# A helical minibinder against a cyanobacterial S9 family peptidase

A tyrosine, with a second one close by on the same strand, marks the site on this target, an S9 family peptidase from Cyanophyceae. The binder is a helical miniprotein of 74 residues, and each mutant is compared with the running best. All structures and binding changes here are computed, not measured.

Target sequence: MKSRSRLQSALSRVSIALGICCFTVFPAQSQTVSSKSNQPLLLAQAIPNYCRKSESTFLTMETKSYWVSICGGDNPNSYVGVSKKDRRQSIRVPLKDFDPRGNYFYAVNKDVEYILAKTPKGNFLTVTRGTRELLREPVLKGW

Starting binder: NFLEALVRLTDEKFKLMLRIALEKKDTAKERLAFVRKVRAEPGKTEEQKKIVESLEEEVKERVKEEEAEEAAQQ

Co-folded model of the target and the binder:
Amino acid sequence: MKSRSRLQSALSRVSIALGICCFTVFPAQSQTVSSKSNQPLLLAQAIPNYCRKSESTFLTMETKSYWVSICGGDNPNSYVGVSKKDRRQSIRVPLKDFDPRGNYFYAVNKDVEYILAKTPKGNFLTVTRGTRELLREPVLKGW
Amino acid sequence: NFLEALVRLTDEKFKLMLRIALEKKDTAKERLAFVRKVRAEPGKTEEQKKIVESLEEEVKERVKEEEAEEAAQQ
């Protein structure tokens, strides 16, 4: 099955966004069809924050493909990812683990794992299924 | 010692911490070298052994891909 990993690797990177859209049907952001392009200047100047008003925000950041927020109460407890290609494609995933010093955050949705980690060469969002890497993108802004 | 601490973790935490450590490596070759050090560490559970074997296979494939990409740029 050697050629399968090559094909799965390419398809997996494209398909990561598919699991998000079920949870975005009702968020206020999905009802503003071209919200980013028509938003006030305030949104153009900052990384979007997708935490609820009732939550503490522990992290906002962006990669090439995503905006990510880490949210919670006294401690971080949720990972929120929003696709830049289609903002209706968003996901909120409970954290399964995190570094109290803020050097990594780990969330799991079924068999898909979301890993934020600081490294000597930069900070990265890595998404996996089992041991297979579906996506690895550097953090461009935030964190 | 980090490798000894790794193998004492639960299987799920072992996988997470191993993945985090691999994220800190720059290249697939460095990741492969590290996975092989973990493979050599005694005291792993059967599930930890399966995790390491699976990761080694994935990283080996990534090494081949990175070598092919570099050759294509020359």

## Helices 2 and 4 against the target's strands and loops

What does E23→L do in binder helix 2? Predicted affinity rises sharply, and this mutant becomes the running best. The starting design cannot be placed reliably on the target, whereas L23 now rests against target T119 and R136. A nonpolar side chain probably suits the threonine methyl group and the arginine's hydrocarbon stem.

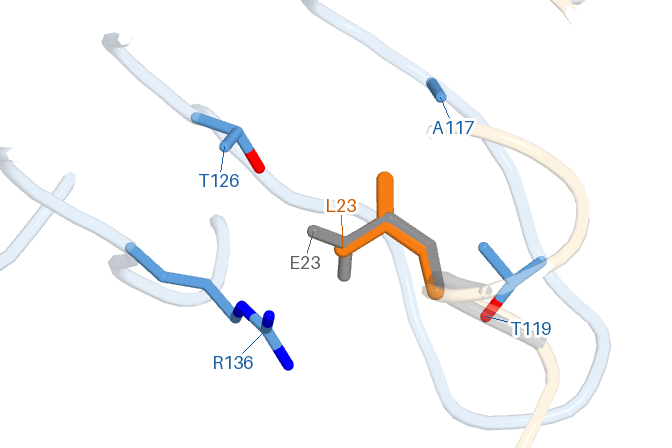
E23→L near target T119 and R136, with the old binder laid onto the new pose, the old side chain gray, the new one orange and target residues blue. These views use one predicted model apiece and draw its polar contacts as dashes; the description keeps to bonds found in a majority of the models.

How does R19→W fare, one turn earlier? It ranks lower. R19 lies against target I115, T128 and T131 and hydrogen-bonds to the T131 backbone. Tryptophan keeps I115 and T128 but trades T131 for E133. The lost bond may be the cost, even though binder K15 gains one to the backbone of target G130.

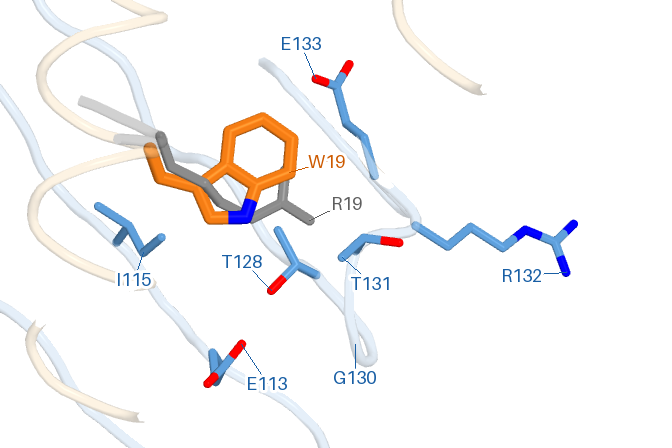
R19→W among target I115, T128, T131 and E133.

What about E58→T in helix 4? This substitution is expected to hurt. E58 lies along target R132 and hydrogen-bonds to the E133 backbone. Threonine bonds to target T131 instead, as does binder S54, but seems too short to maintain the original contacts.

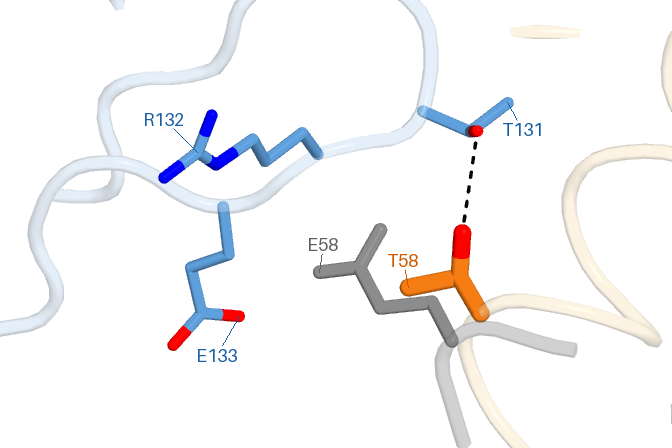
E58→T beside target T131, R132 and E133.

Does E12→N in helix 2 change anything? Predicted affinity falls. E12 sits against target K96 and Y106 and forms a salt bridge with the lysine, which neutral asparagine only grazes. Those contacts apparently outweigh any repulsion between E12 and nearby target E113.

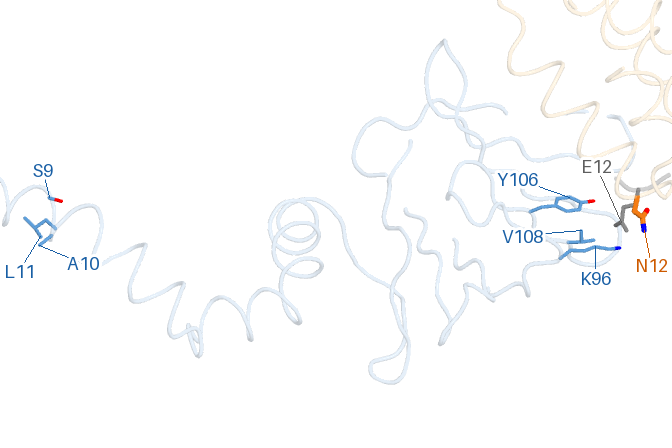
E12→N near target K96, Y106 and V108.

And E12→G at the same position? It too ranks lower. Glycine has no side chain to reach target K96 or Y106 and makes no lasting contact. It may also loosen the helix, though the missing contacts would account for both mutants here.

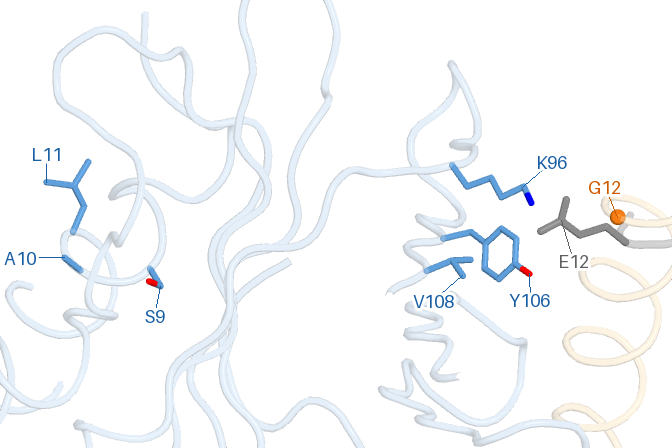
E12→G near target K96, Y106 and V108.

What follows from I51→W in helix 4? It is predicted to boost binding greatly, and joins L23 in the running best. Isoleucine only brushes target T131, while the larger tryptophan settles against it. Fuller coverage of this loop may explain the gain, which comes despite binder K15 losing a salt bridge to target E113 and binder E58 losing its backbone bond to target E133.

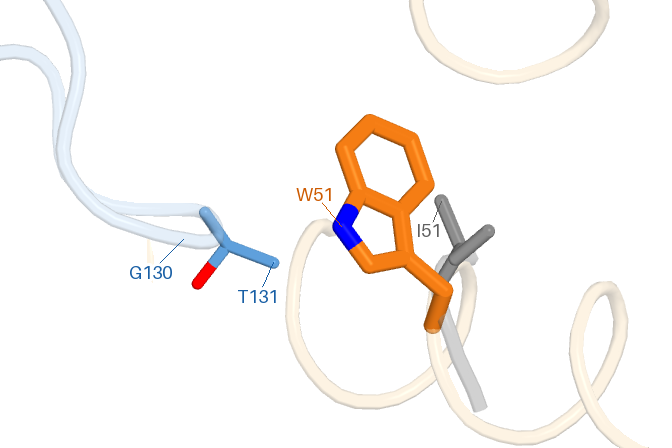
I51→W beside target G130 and T131, with the old binder laid onto the new pose.

## Charged residues around the site

How does K13→V in helix 2 turn out? Predicted affinity is far lower. K13 forms a salt bridge with target D97 and a hydrogen bond to Y104. Valine can make neither, and the binder no longer has a reliable placement, suggesting that this lysine helps position the helix.

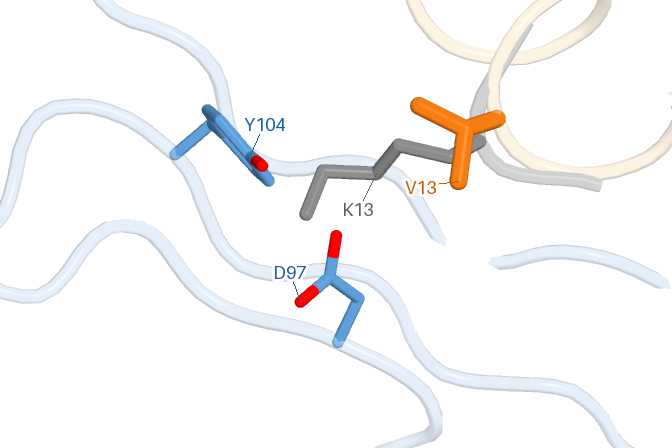
K13→V with target D97 and Y104.

What happens with R31→W in helix 3? The mutant ranks far lower. R31 sits near the like charge of target R136, and tryptophan replaces that pairing with direct contact, while binder R62 gains a salt bridge to target E133. These seemingly favorable contacts do not explain the drop.

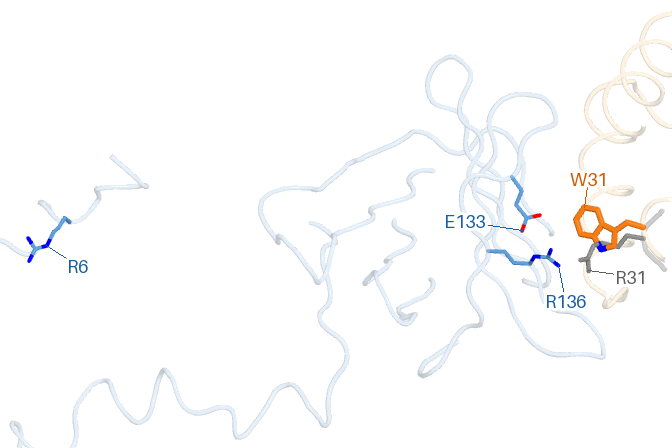
R31→W near target E133 and R136.

What if the substitution is R31→E? Predicted affinity is about the same, so R31 stays. Glutamate turns the like-charge pairing into a salt bridge with target R136. The backbones of binder L23 and K25 also bond to target K121, and binder K24 meets target T119. Since none of this yields a gain, charge at position 31 appears to matter little.

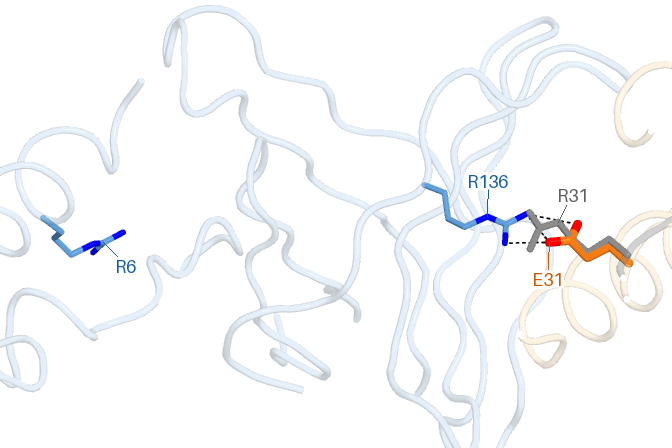
R31→E near target R136.

## Helix 4 and the target's T131 to E133 stretch

Where does S54→L leave the design? Its rank is essentially unchanged, and serine is kept. Leucine makes fuller contact with target T131 than serine's glancing touch, and binder K24 reaches target T119. With binder W51 already against T131, more coverage may add little.

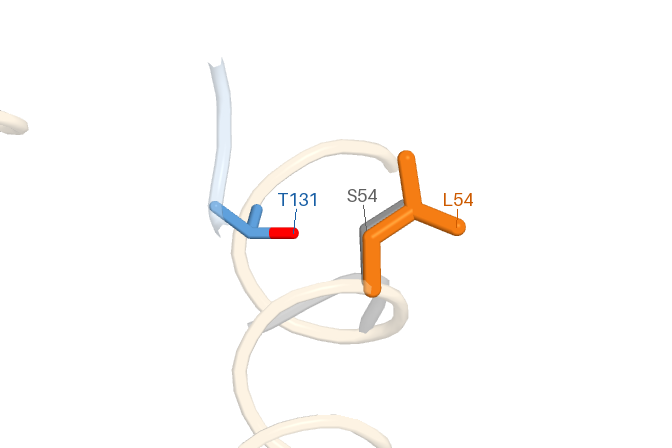
S54→L beside target T131.

What is the effect of E58→Y? Predicted affinity is higher, and Y58 is carried forward with L23 and W51. At this stage E58 only leans on target R132. Tyrosine covers both R132 and E133 and restores the hydrogen bond to the E133 backbone, while binder E61 gains a salt bridge to R132. Together with the threonine mutant, this suggests that the position rewards reach along the strand.

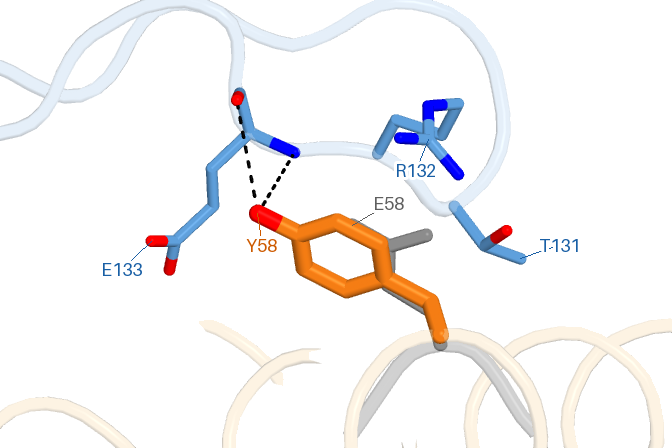
E58→Y beside target T131, R132 and E133.

## The face of helix 2 and the following loop

How does R19→W behave alongside W51 and Y58? It is predicted to diminish binding severely. Tryptophan retains arginine's contacts with target I115, T128 and T131 and adds R132 and E133, but gives up hydrogen bonds to the G130 and T131 backbones. Both tests of this substitution suggest that bonding to the loop matters more than broad contact.

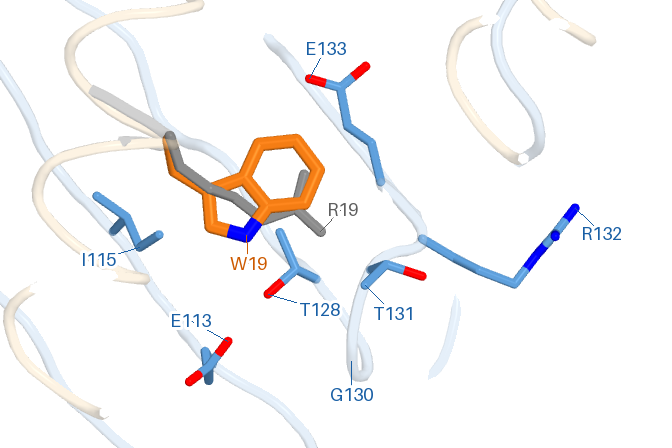
R19→W among target I115, T128 and G130 through E133, with the old binder laid onto the new pose.

What comes of L23→Y? Predicted affinity falls steeply. In the running best, leucine nestles among target T119, F124 and R136. Tyrosine instead meets T126 and R136, with a backbone hydrogen bond to the latter, and the binder shifts. Binder E12 loses target Y106, and binder L16 loses target I115. The ring is probably too large for the space leucine fills.

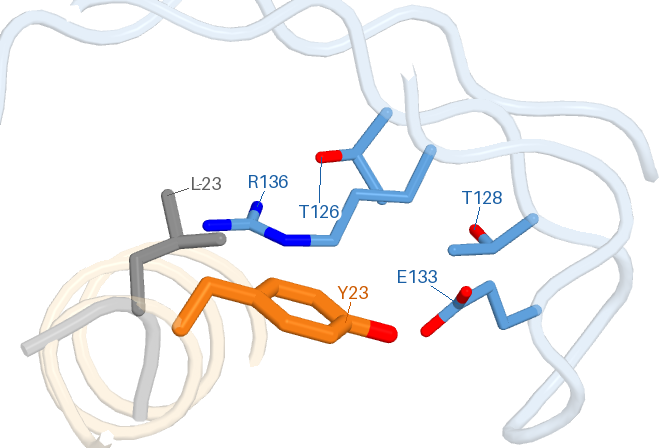
L23→Y near target T126 and R136, with the old binder laid onto the new pose.

How does L16→M compare? It ranks far lower. Leucine spans target Y104, Y106 and I115, whereas methionine holds only the tyrosines. A hydrogen bond from binder S54 to target T131 also disappears. Both side chains are nonpolar, so leucine's branched shape is likely what suits this patch.

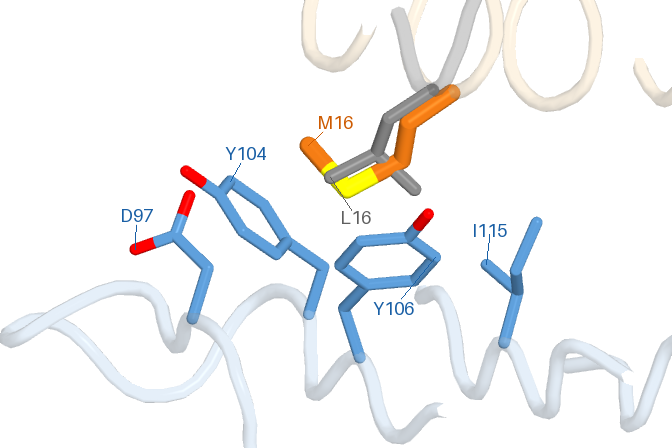
L16→M among target Y104, Y106 and I115.

What does K13→N bring? It is expected to hurt badly. Asparagine loses lysine's links to target D97 and Y104 and finds no stable partner. Binder E12, L16 and I20 also lose their packing against target Y106, I115 and A117, respectively, although binder L23 and D26 gain packing against target T126 and K121. As with valine, the likely problem is a side chain without lysine's length and positive charge.

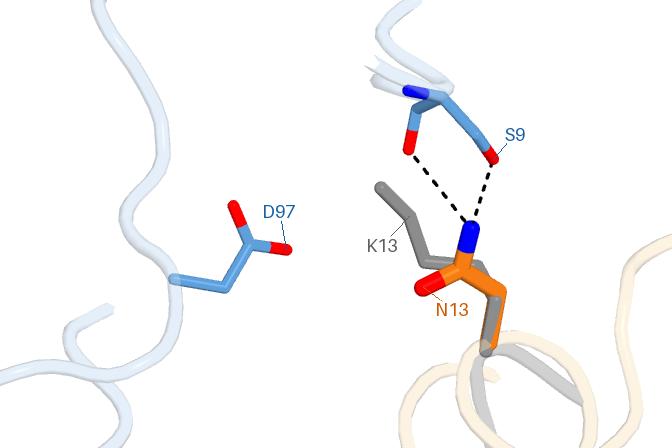
K13→N near target D97, with the old binder laid onto the new pose.

And D26→I, in the loop after helix 2? Predicted affinity holds about level, so D26 remains. Aspartate forms a salt bridge with target K121, while isoleucine rests against the same lysine. Either kind of contact seems to serve.

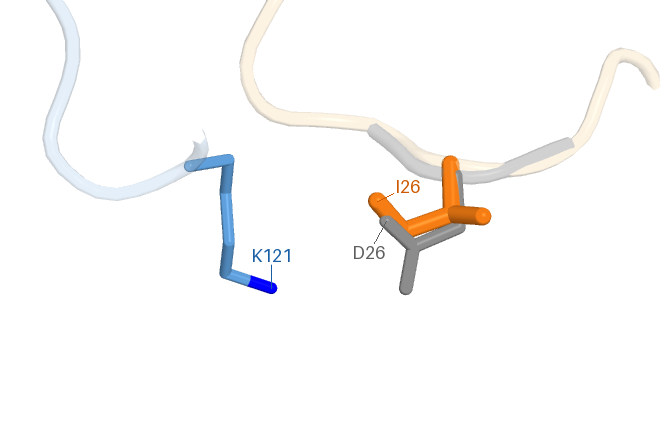
D26→I beside target K121, with the old binder laid onto the new pose.

## The whole interface

The best design overall carries E23→L/I51→W/E58→Y. It ranks far higher than the start, and its interface is predicted with confidence.

Final binder: NFLEALVRLTDEKFKLMLRIALLKKDTAKERLAFVRKVRAEPGKTEEQKKWVESLEEYVKERVKEEEAEEAAQQ

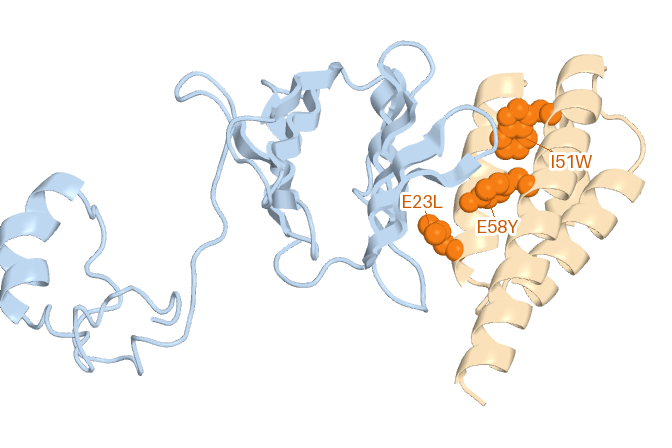
The final complex, with the target pale blue, the binder pale orange and the side chains that differ from the start as orange spheres.

What does this target want from a binder? The predictions favor a helix that lays medium-sized nonpolar side chains across the strands: binder L16 on target Y104, Y106 and I115, and binder L23 among target T119, F124 and R136. Binder M17 and I20 also touch target Y104, but are untested. Long charged side chains appear to anchor this face, with binder E12 pairing with target K96, K13 with target D97, and R19 bonding to the backbone of target G130 and T131. On helix 4, aromatics are favored, W51 against target T131 and Y58 along target R132 and E133.

The predictions disfavor short neutral residues at binder positions 12, 13 and 58, methionine at 16, tryptophan at 19 or 31, and glutamate or tyrosine at 23. They are indifferent to isoleucine at 26, glutamate at 31 and leucine at 54, so an added contact alone need not raise predicted affinity.